# Fitting a minibinder to an MxaD family protein

How does a small protein cover an oily surface that has charges along its rim? That is the problem at this site on an MxaD family protein from Gammaproteobacteria, where valine, leucine and proline side chains lie near lysines and an aspartate. Our 66-residue binder meets it with two helices and a short tail. All structures and binding effects here are computer predictions, not measurements.

Target sequence: MARHTILLDTTVDLPVERVFDVFADHRRFGKLLGAPIKKVDASPVPGDPNGVGSVRHIGVGPVSFQEEVTRFERPELIEYKVIQGGPIKNHAGRIEFKALEQGCQVTYRVAFDPKVPMTGGVIEKALRDALGKALKKLPKVA

Starting binder: MDKEKYKKRREELLEELEKIVKKNRKKFKEEVKNSPDFSEEMKEFYKDIDELFAFVKLFVFADDED

Here is the predicted structure of the unmutated complex.
Amino acid sequence: MARHTILLDTTVDLPVERVFDVFADHRRFGKLLGAPIKKVDASPVPGDPNGVGSVRHIGVGPVSFQEEVTRFERPELIEYKVIQGGPIKNHAGRIEFKALEQGCQVTYRVAFDPKVPMTGGVIEKALRDALGKALKKLPKVA
Amino acid sequence: MDKEKYKKRREELLEELEKIVKKNRKKFKEEVKNSPDFSEEMKEFYKDIDELFAFVKLFVFADDED
Repeated sequence: MARHTILLDTTVDLPVERVFDVFADHRRFGKLLGAPIKKVDASPVPGDPNGVGSVRHIGVGPVSFQEEVTRFERPELIEYKVIQGGPIKNHAGRIEFKALEQGCQVTYRVAFDPKVPMTGGVIEKALRDALGKALKKLPKVA
Repeated sequence: MDKEKYKKRREELLEELEKIVKKNRKKFKEEVKNSPDFSEEMKEFYKDIDELFAFVKLFVFADDED
């Protein structure tokens, strides 16, 4: 089976708007993940420059990849996909934010297929670890 | 934070990846050895491998608590 999925769910004792802003701002998102942002192309739609159609360019030495925001519904939802580069295809990322009586719940979903056969498991483990660490850092950075 | 546990997991993931890549490289080379486009297909494969390692290393080395 080629399709790999990641699902992480956590709660953060902070207002949903503050948590959303960390993921919405491309440079803050990159810092949260430890992913160097080379460039940000603002959304072509009036409103939030990080909204639908915006693209973050992540550079790692001579290698880079690009992620485009496909849904942006403040303060509840961000969806994005890899549009160029990286070791994956058919990628989908989805981050859901739900206000709680105290704090908020963040649900992070990633799905992808590996470009190179049999590598999906290692990619999944690396991403799951990085996303898990990122979610643990939220109270410090939001 | 368990710094030694993270370091060990990172090493294990990279070792696992190297084993998988070695197997894939051997299999792919055999599959394309008689292709009129052999050289170009091998270049594309190595490009995919470079992207793979860079991506995995990015996320396994994304620990800034040290």

Each design makes substitutions in the current lead, the best binder so far, and is compared with it.

## The helical face

What happens if we change tyrosine 6 to phenylalanine, leucine 52 to phenylalanine and phenylalanine 59 to leucine? Tyr6 grazes the target's Lys133, Leu52 rests on its Pro87, Thr119 and Ile123, and Phe59 covers its Ala126, Leu127 and Ala130. The predicted loss is large, and no reliable pose emerges. Moving bulk around may spoil the fit, but we cannot single out one substitution.

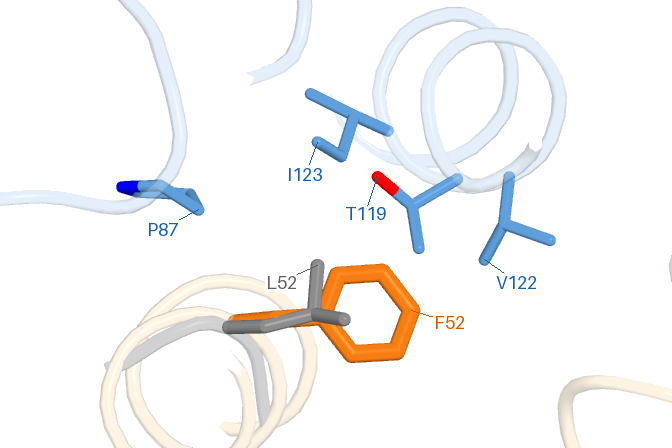
Leucine 52 to phenylalanine near Pro87, Thr119 and Ile123, with the old side chain gray, the new one orange and target residues blue. Only one of the repeated predictions is pictured each time, with dashes for its possible hydrogen bonds; the text follows the consensus of the predictions, so the two can differ.

How about glutamate 16 to methionine with leucine 17 to phenylalanine? Both helix 1 residues touch the target's Val122, and Glu16 forms a salt bridge with its Lys125. This brings a large predicted loss, with the binder's placement uncertain. Removing the charge pair or crowding Val122 could be responsible.

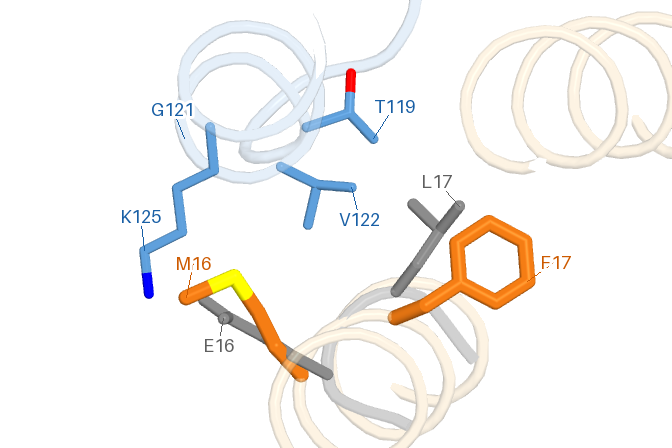
Glutamate 16 to methionine and leucine 17 to phenylalanine, near the target's Val122 and Lys125.

What does leucine 13 to lysine do, where the leucine lies against the target's Lys125? It causes a large predicted loss and leaves no trustworthy pose. Presumably a positive charge beside another lysine is a poor replacement for nonpolar packing.

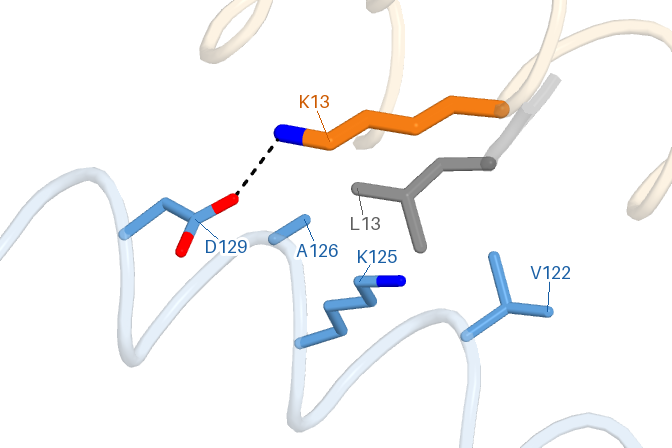
Leucine 13 to lysine, near the target's Val122, Lys125 and Asp129.

## The tail and helix 2

Does glutamate 65 to phenylalanine matter, at a tail position with no steady target contact? The prediction hardly moves, and the lead stays. The ring finds no lasting partner either, which probably explains the indifference.

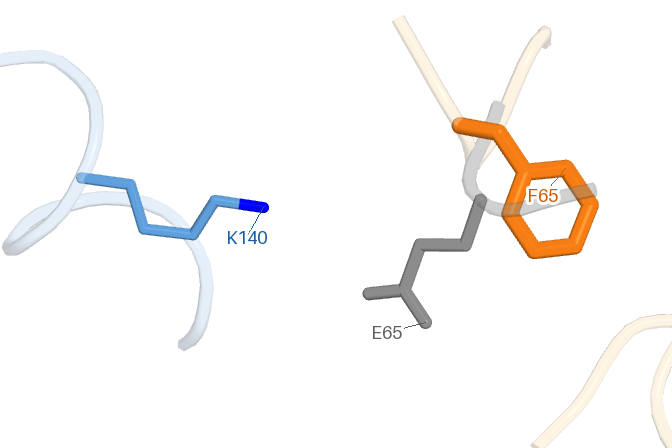
Glutamate 65 to phenylalanine, with the target's Lys140.

And glutamate 51 to glutamine? This helix 2 glutamate touches the target's Val63 and pairs with its Lys115. There is no real predicted change, so Glu51 remains. The glutamine instead meets the target's Gly86 and hydrogen-bonds to its backbone, perhaps an even trade.

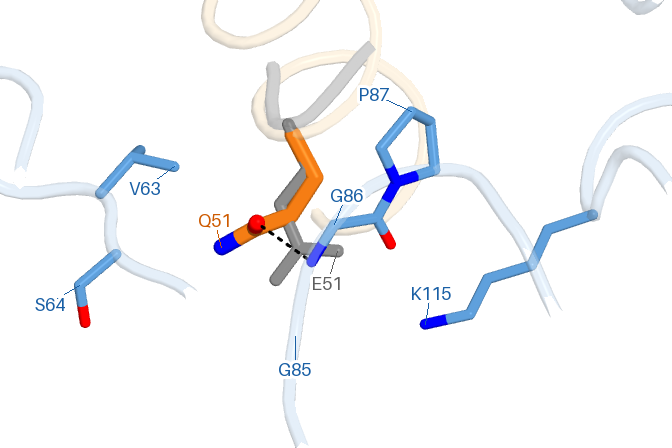
Glutamate 51 to glutamine, near the target's Val63, Gly86 and Lys115.

What of aspartate 63 to asparagine, where the tail just brushes the target's Lys133? We get a predicted gain and a new lead. Asn63 settles against Lys133, possibly because a neutral amide is more comfortable than an acid near the target's Asp129.

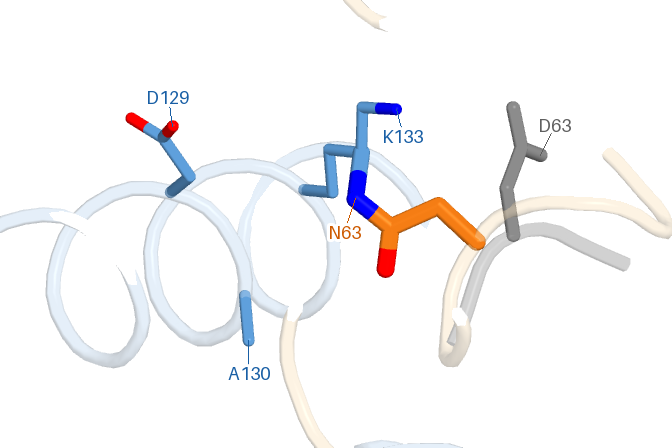
Aspartate 63 to asparagine, near the target's Asp129 and Lys133.

Suppose we take phenylalanine 55 to serine and valine 56 to alanine? In helix 2, the ring sits on the target's Phe65, Pro87 and Leu127, and the valine on its Val122. A large predicted loss follows, without a dependable pose. The smaller side chains likely leave this hydrophobic patch poorly filled.

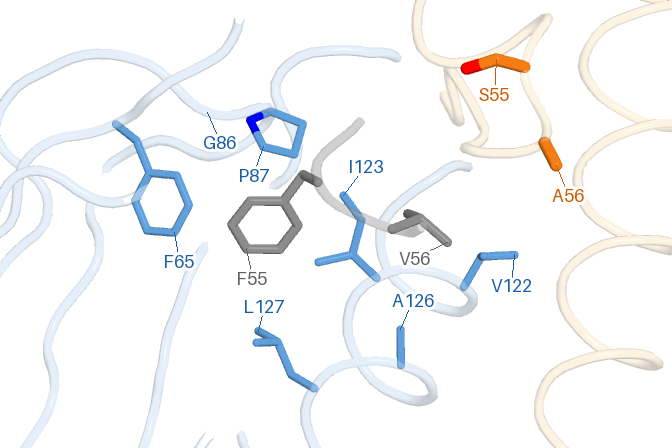
Phenylalanine 55 to serine and valine 56 to alanine, laid onto the earlier design's pose near the target's Phe65, Pro87 and Val122.

What comes of phenylalanine 61 to tyrosine, at a helix 2 position that makes no consistent target contact? Predicted binding is about level, and the lead stands. Packing shifts elsewhere, but the tyrosine also stays clear of the target, so its hydroxyl apparently has little to do.

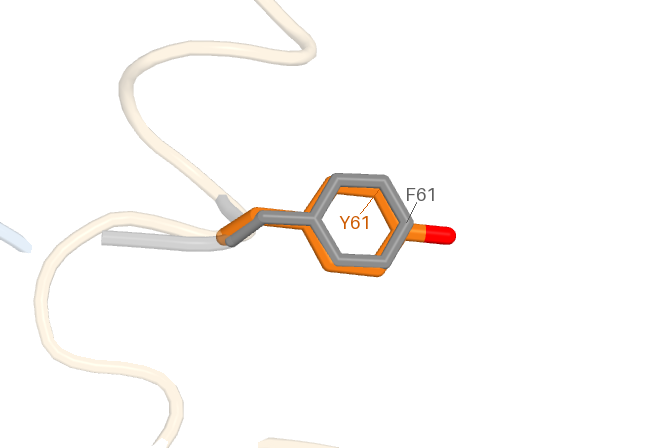
Phenylalanine 61 to tyrosine, with no target residue close enough to draw.

## Aromatic contacts and their surroundings

Where do tyrosine 6 to aspartate, phenylalanine 55 to leucine and aspartate 66 to glutamine take us? Tyr6 now leans on the target's Lys133, Phe55 covers its Phe65, Pro87 and Leu127, and the terminal Asp66 has no regular partner. The result is a predicted loss. Asp6 pairs with Lys133 but approaches the like-charged Asp129, Leu55 falls short of Leu127, and Gln66 only skims the target's Lys137. Repulsion or thinner packing could each contribute.

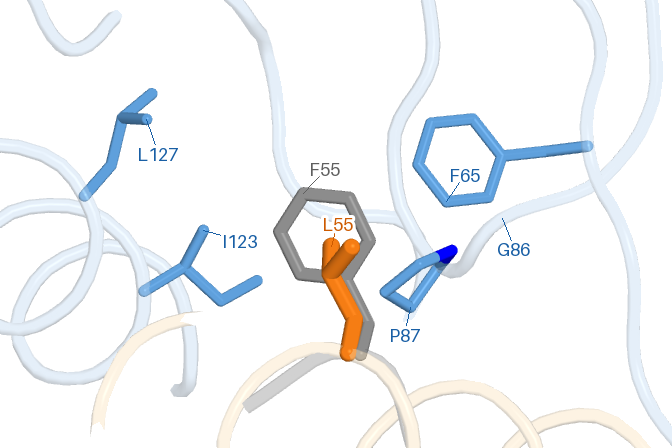
Phenylalanine 55 to leucine, near the target's Phe65, Pro87 and Leu127.

How do aspartate 48 to glutamate, phenylalanine 59 to methionine and glutamate 65 to asparagine fare? Asp48 lightly touches the target's Val116, Phe59 spans its Phe65, Ala126, Leu127 and Ala130, and the binder's Glu65 lacks a steady contact. Together they give a predicted gain, and all three carry forward. Met59 keeps those contacts except Phe65, while positions 48 and 65 engage no more than before. The binder's Leu17 reaches the target's Thr119, but Glu51 loses its salt bridge and Phe55 its contact with Leu127. Flexible methionine may fit more easily, though the contacts offer no clear explanation.

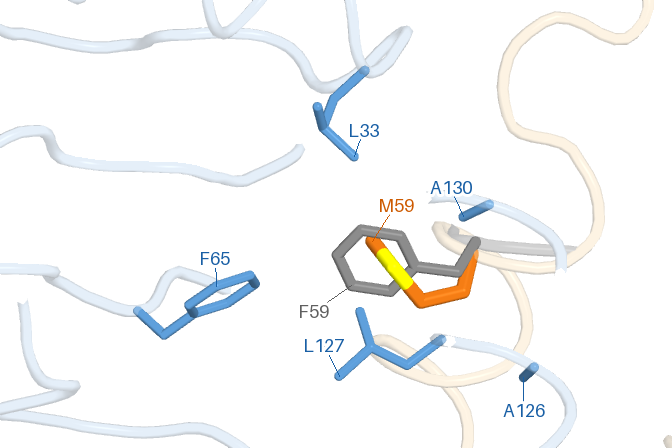
Phenylalanine 59 to methionine, near the target's Phe65, Ala126, Leu127 and Ala130.

## The ends of helix 1

What follows from arginine 9 to phenylalanine, given that Arg9 lies against the target's Asp129 and forms a salt bridge with it? The prediction is essentially unchanged, and the lead holds. The ring still rests on Asp129, so packing may compensate for the missing charge pair.

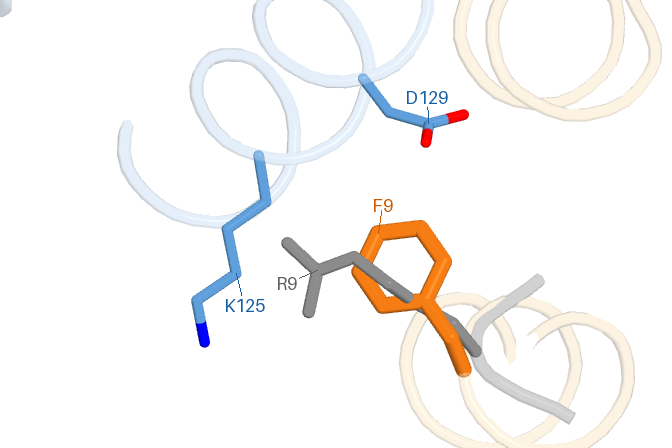
Arginine 9 to phenylalanine, near the target's Lys125 and Asp129.

What if arginine 9 to phenylalanine comes with asparagine 24 to glutamine? At the far end of the helix, Asn24 touches the target's Val116 and hydrogen-bonds to the backbone of its Pro117. A predicted gain puts both into the lead. Gln24 trades that bond for packing along the target's Val116, Pro117 and Met118, Phe9 rests on Asp129, and the binder's Tyr6 gains hydrogen bonds to Asp129 and Lys133. Since Phe9 alone made little difference, glutamine's longer reach is the likely cause, at least alongside Phe9.

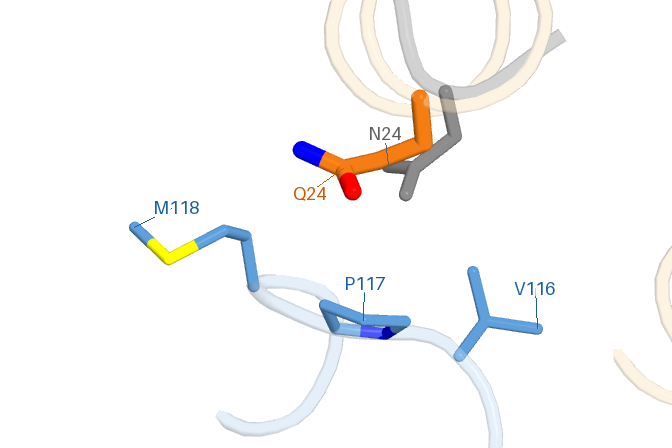
Asparagine 24 to glutamine, beside the target's Val116, Pro117 and Met118.

What about tyrosine 6 to arginine, now that the tyrosine touches and hydrogen-bonds to the target's Asp129 and Lys133? This yields a predicted gain and becomes the lead. Arg6 forms a salt bridge with Asp129 while lying against Lys133, despite their shared charge. The binder's Val60 and Ala62 gain backbone hydrogen bonds to Lys133, and Asn63 gains one to the backbone of the target's Leu32. Restoring a positive partner for Asp129 plausibly helps, as may the better-anchored tail.

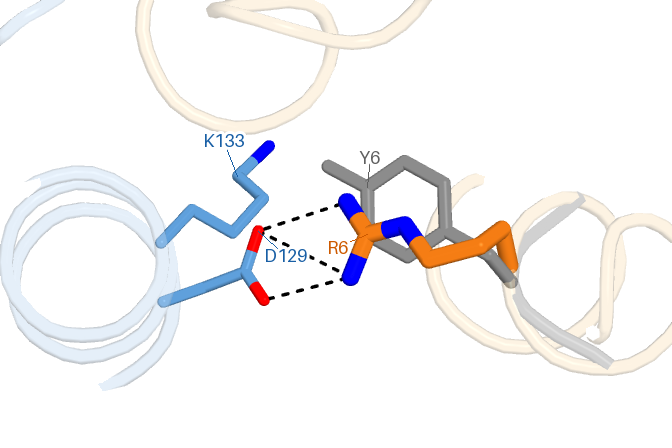
Tyrosine 6 to arginine, near the target's Asp129 and Lys133.

## Along the rim

How does the interface respond to valine 60 to leucine with asparagine 63 to glycine? The binder's Val60 touches the target's Ala126 and bonds through its backbone to Lys133, while Asn63 hydrogen-bonds to the target's Leu32 backbone and Lys137. Neither gain nor loss is predicted, and we keep the lead. Leu60 preserves the valine's contacts, whereas Gly63 merely skirts the target. Perhaps being uncharged matters more at position 63 than those hydrogen bonds do.

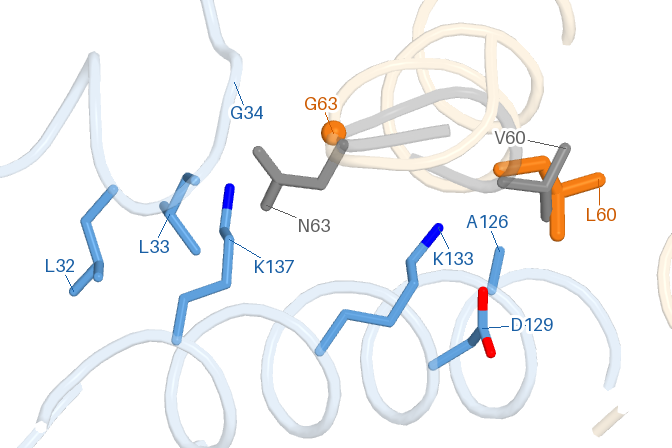
Valine 60 to leucine and asparagine 63 to glycine, near the target's Leu32, Ala126, Lys133 and Lys137.

And leucine 13 to valine, isoleucine 20 to aspartate and glutamate 51 to isoleucine? Leu13 now spans the target's Val122, Lys125 and Ala126, Ile20 rests on its Met118, and Glu51 only grazes its Gly85, Gly86 and Lys115. The combination produces a predicted loss. Ile51 lies against the target's Gly86 and Pro87, but Val13 retains only Lys125 and Asp20 scarcely meets Met118. Weaker packing by helix 1 may outweigh the new contact.

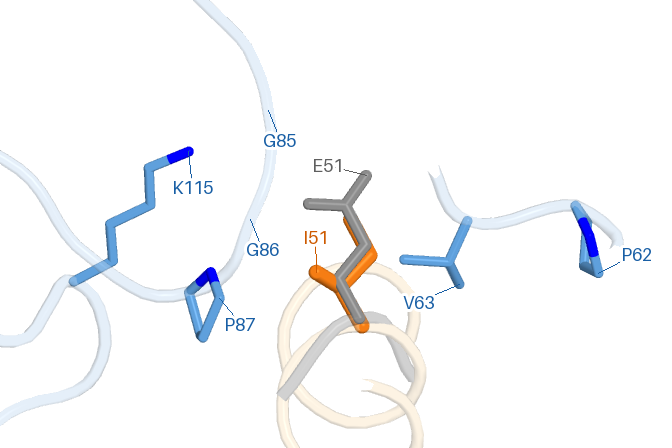
Glutamate 51 to isoleucine, near the target's Gly86, Pro87 and Lys115.

What does valine 60 to glutamate do to the spot where the binder meets the target's Ala126 and Lys133? Here we see a predicted loss. Glu60 presses against the target's Asp129, and the backbone bonds from binder positions 60 and 62 to Lys133 disappear. Leucine was tolerated here, so charge repulsion is a likelier cause than size.

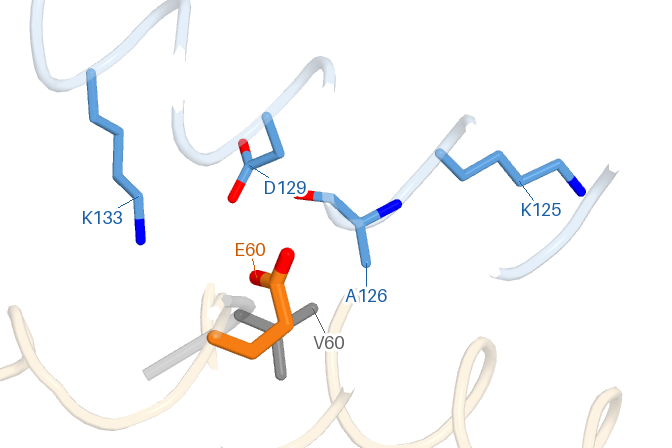
Valine 60 to glutamate, near the target's Ala126, Asp129 and Lys133.

## The interface as a whole

The best design is the lead that acquired Arg6, and it also carries Phe9, Gln24, Glu48, Met59, Asn63 and Asn65. It shows a large predicted gain over the start, with a confidently modelled interface.

Its sequence: MDKEKRKKFREELLEELEKIVKKQRKKFKEEVKNSPDFSEEMKEFYKEIDELFAFVKLMVFANDND

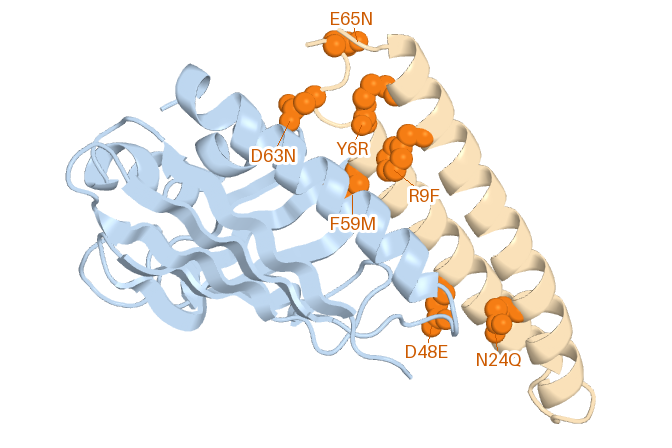
The final complex, with the target pale blue, the binder pale orange and side chains that differ from the start as orange spheres.

So what does this target want? The predictions favor a well-filled hydrophobic center: binder Leu13, Leu17 and Ile20 along the target's Met118 to Ala126, and Leu52, Phe55, Val56 and Met59 over its Pro87, Phe65 and neighboring helix. Of these, only position 13 was changed alone, so the evidence is mostly collective.

At the edges, they favor arginine at binder position 6 for the target's Asp129, glutamine at 24 alongside Phe9, a nonpolar residue at 60 and an uncharged one at 63, with Glu16 still paired to the target's Lys125. Binder positions 61 and 65 appear permissive. The predictions argue against lysine at 13, acids close to the target's Asp129, and shrinking positions 55 and 56 together, and they suggest caution with new rings at 17 and 52.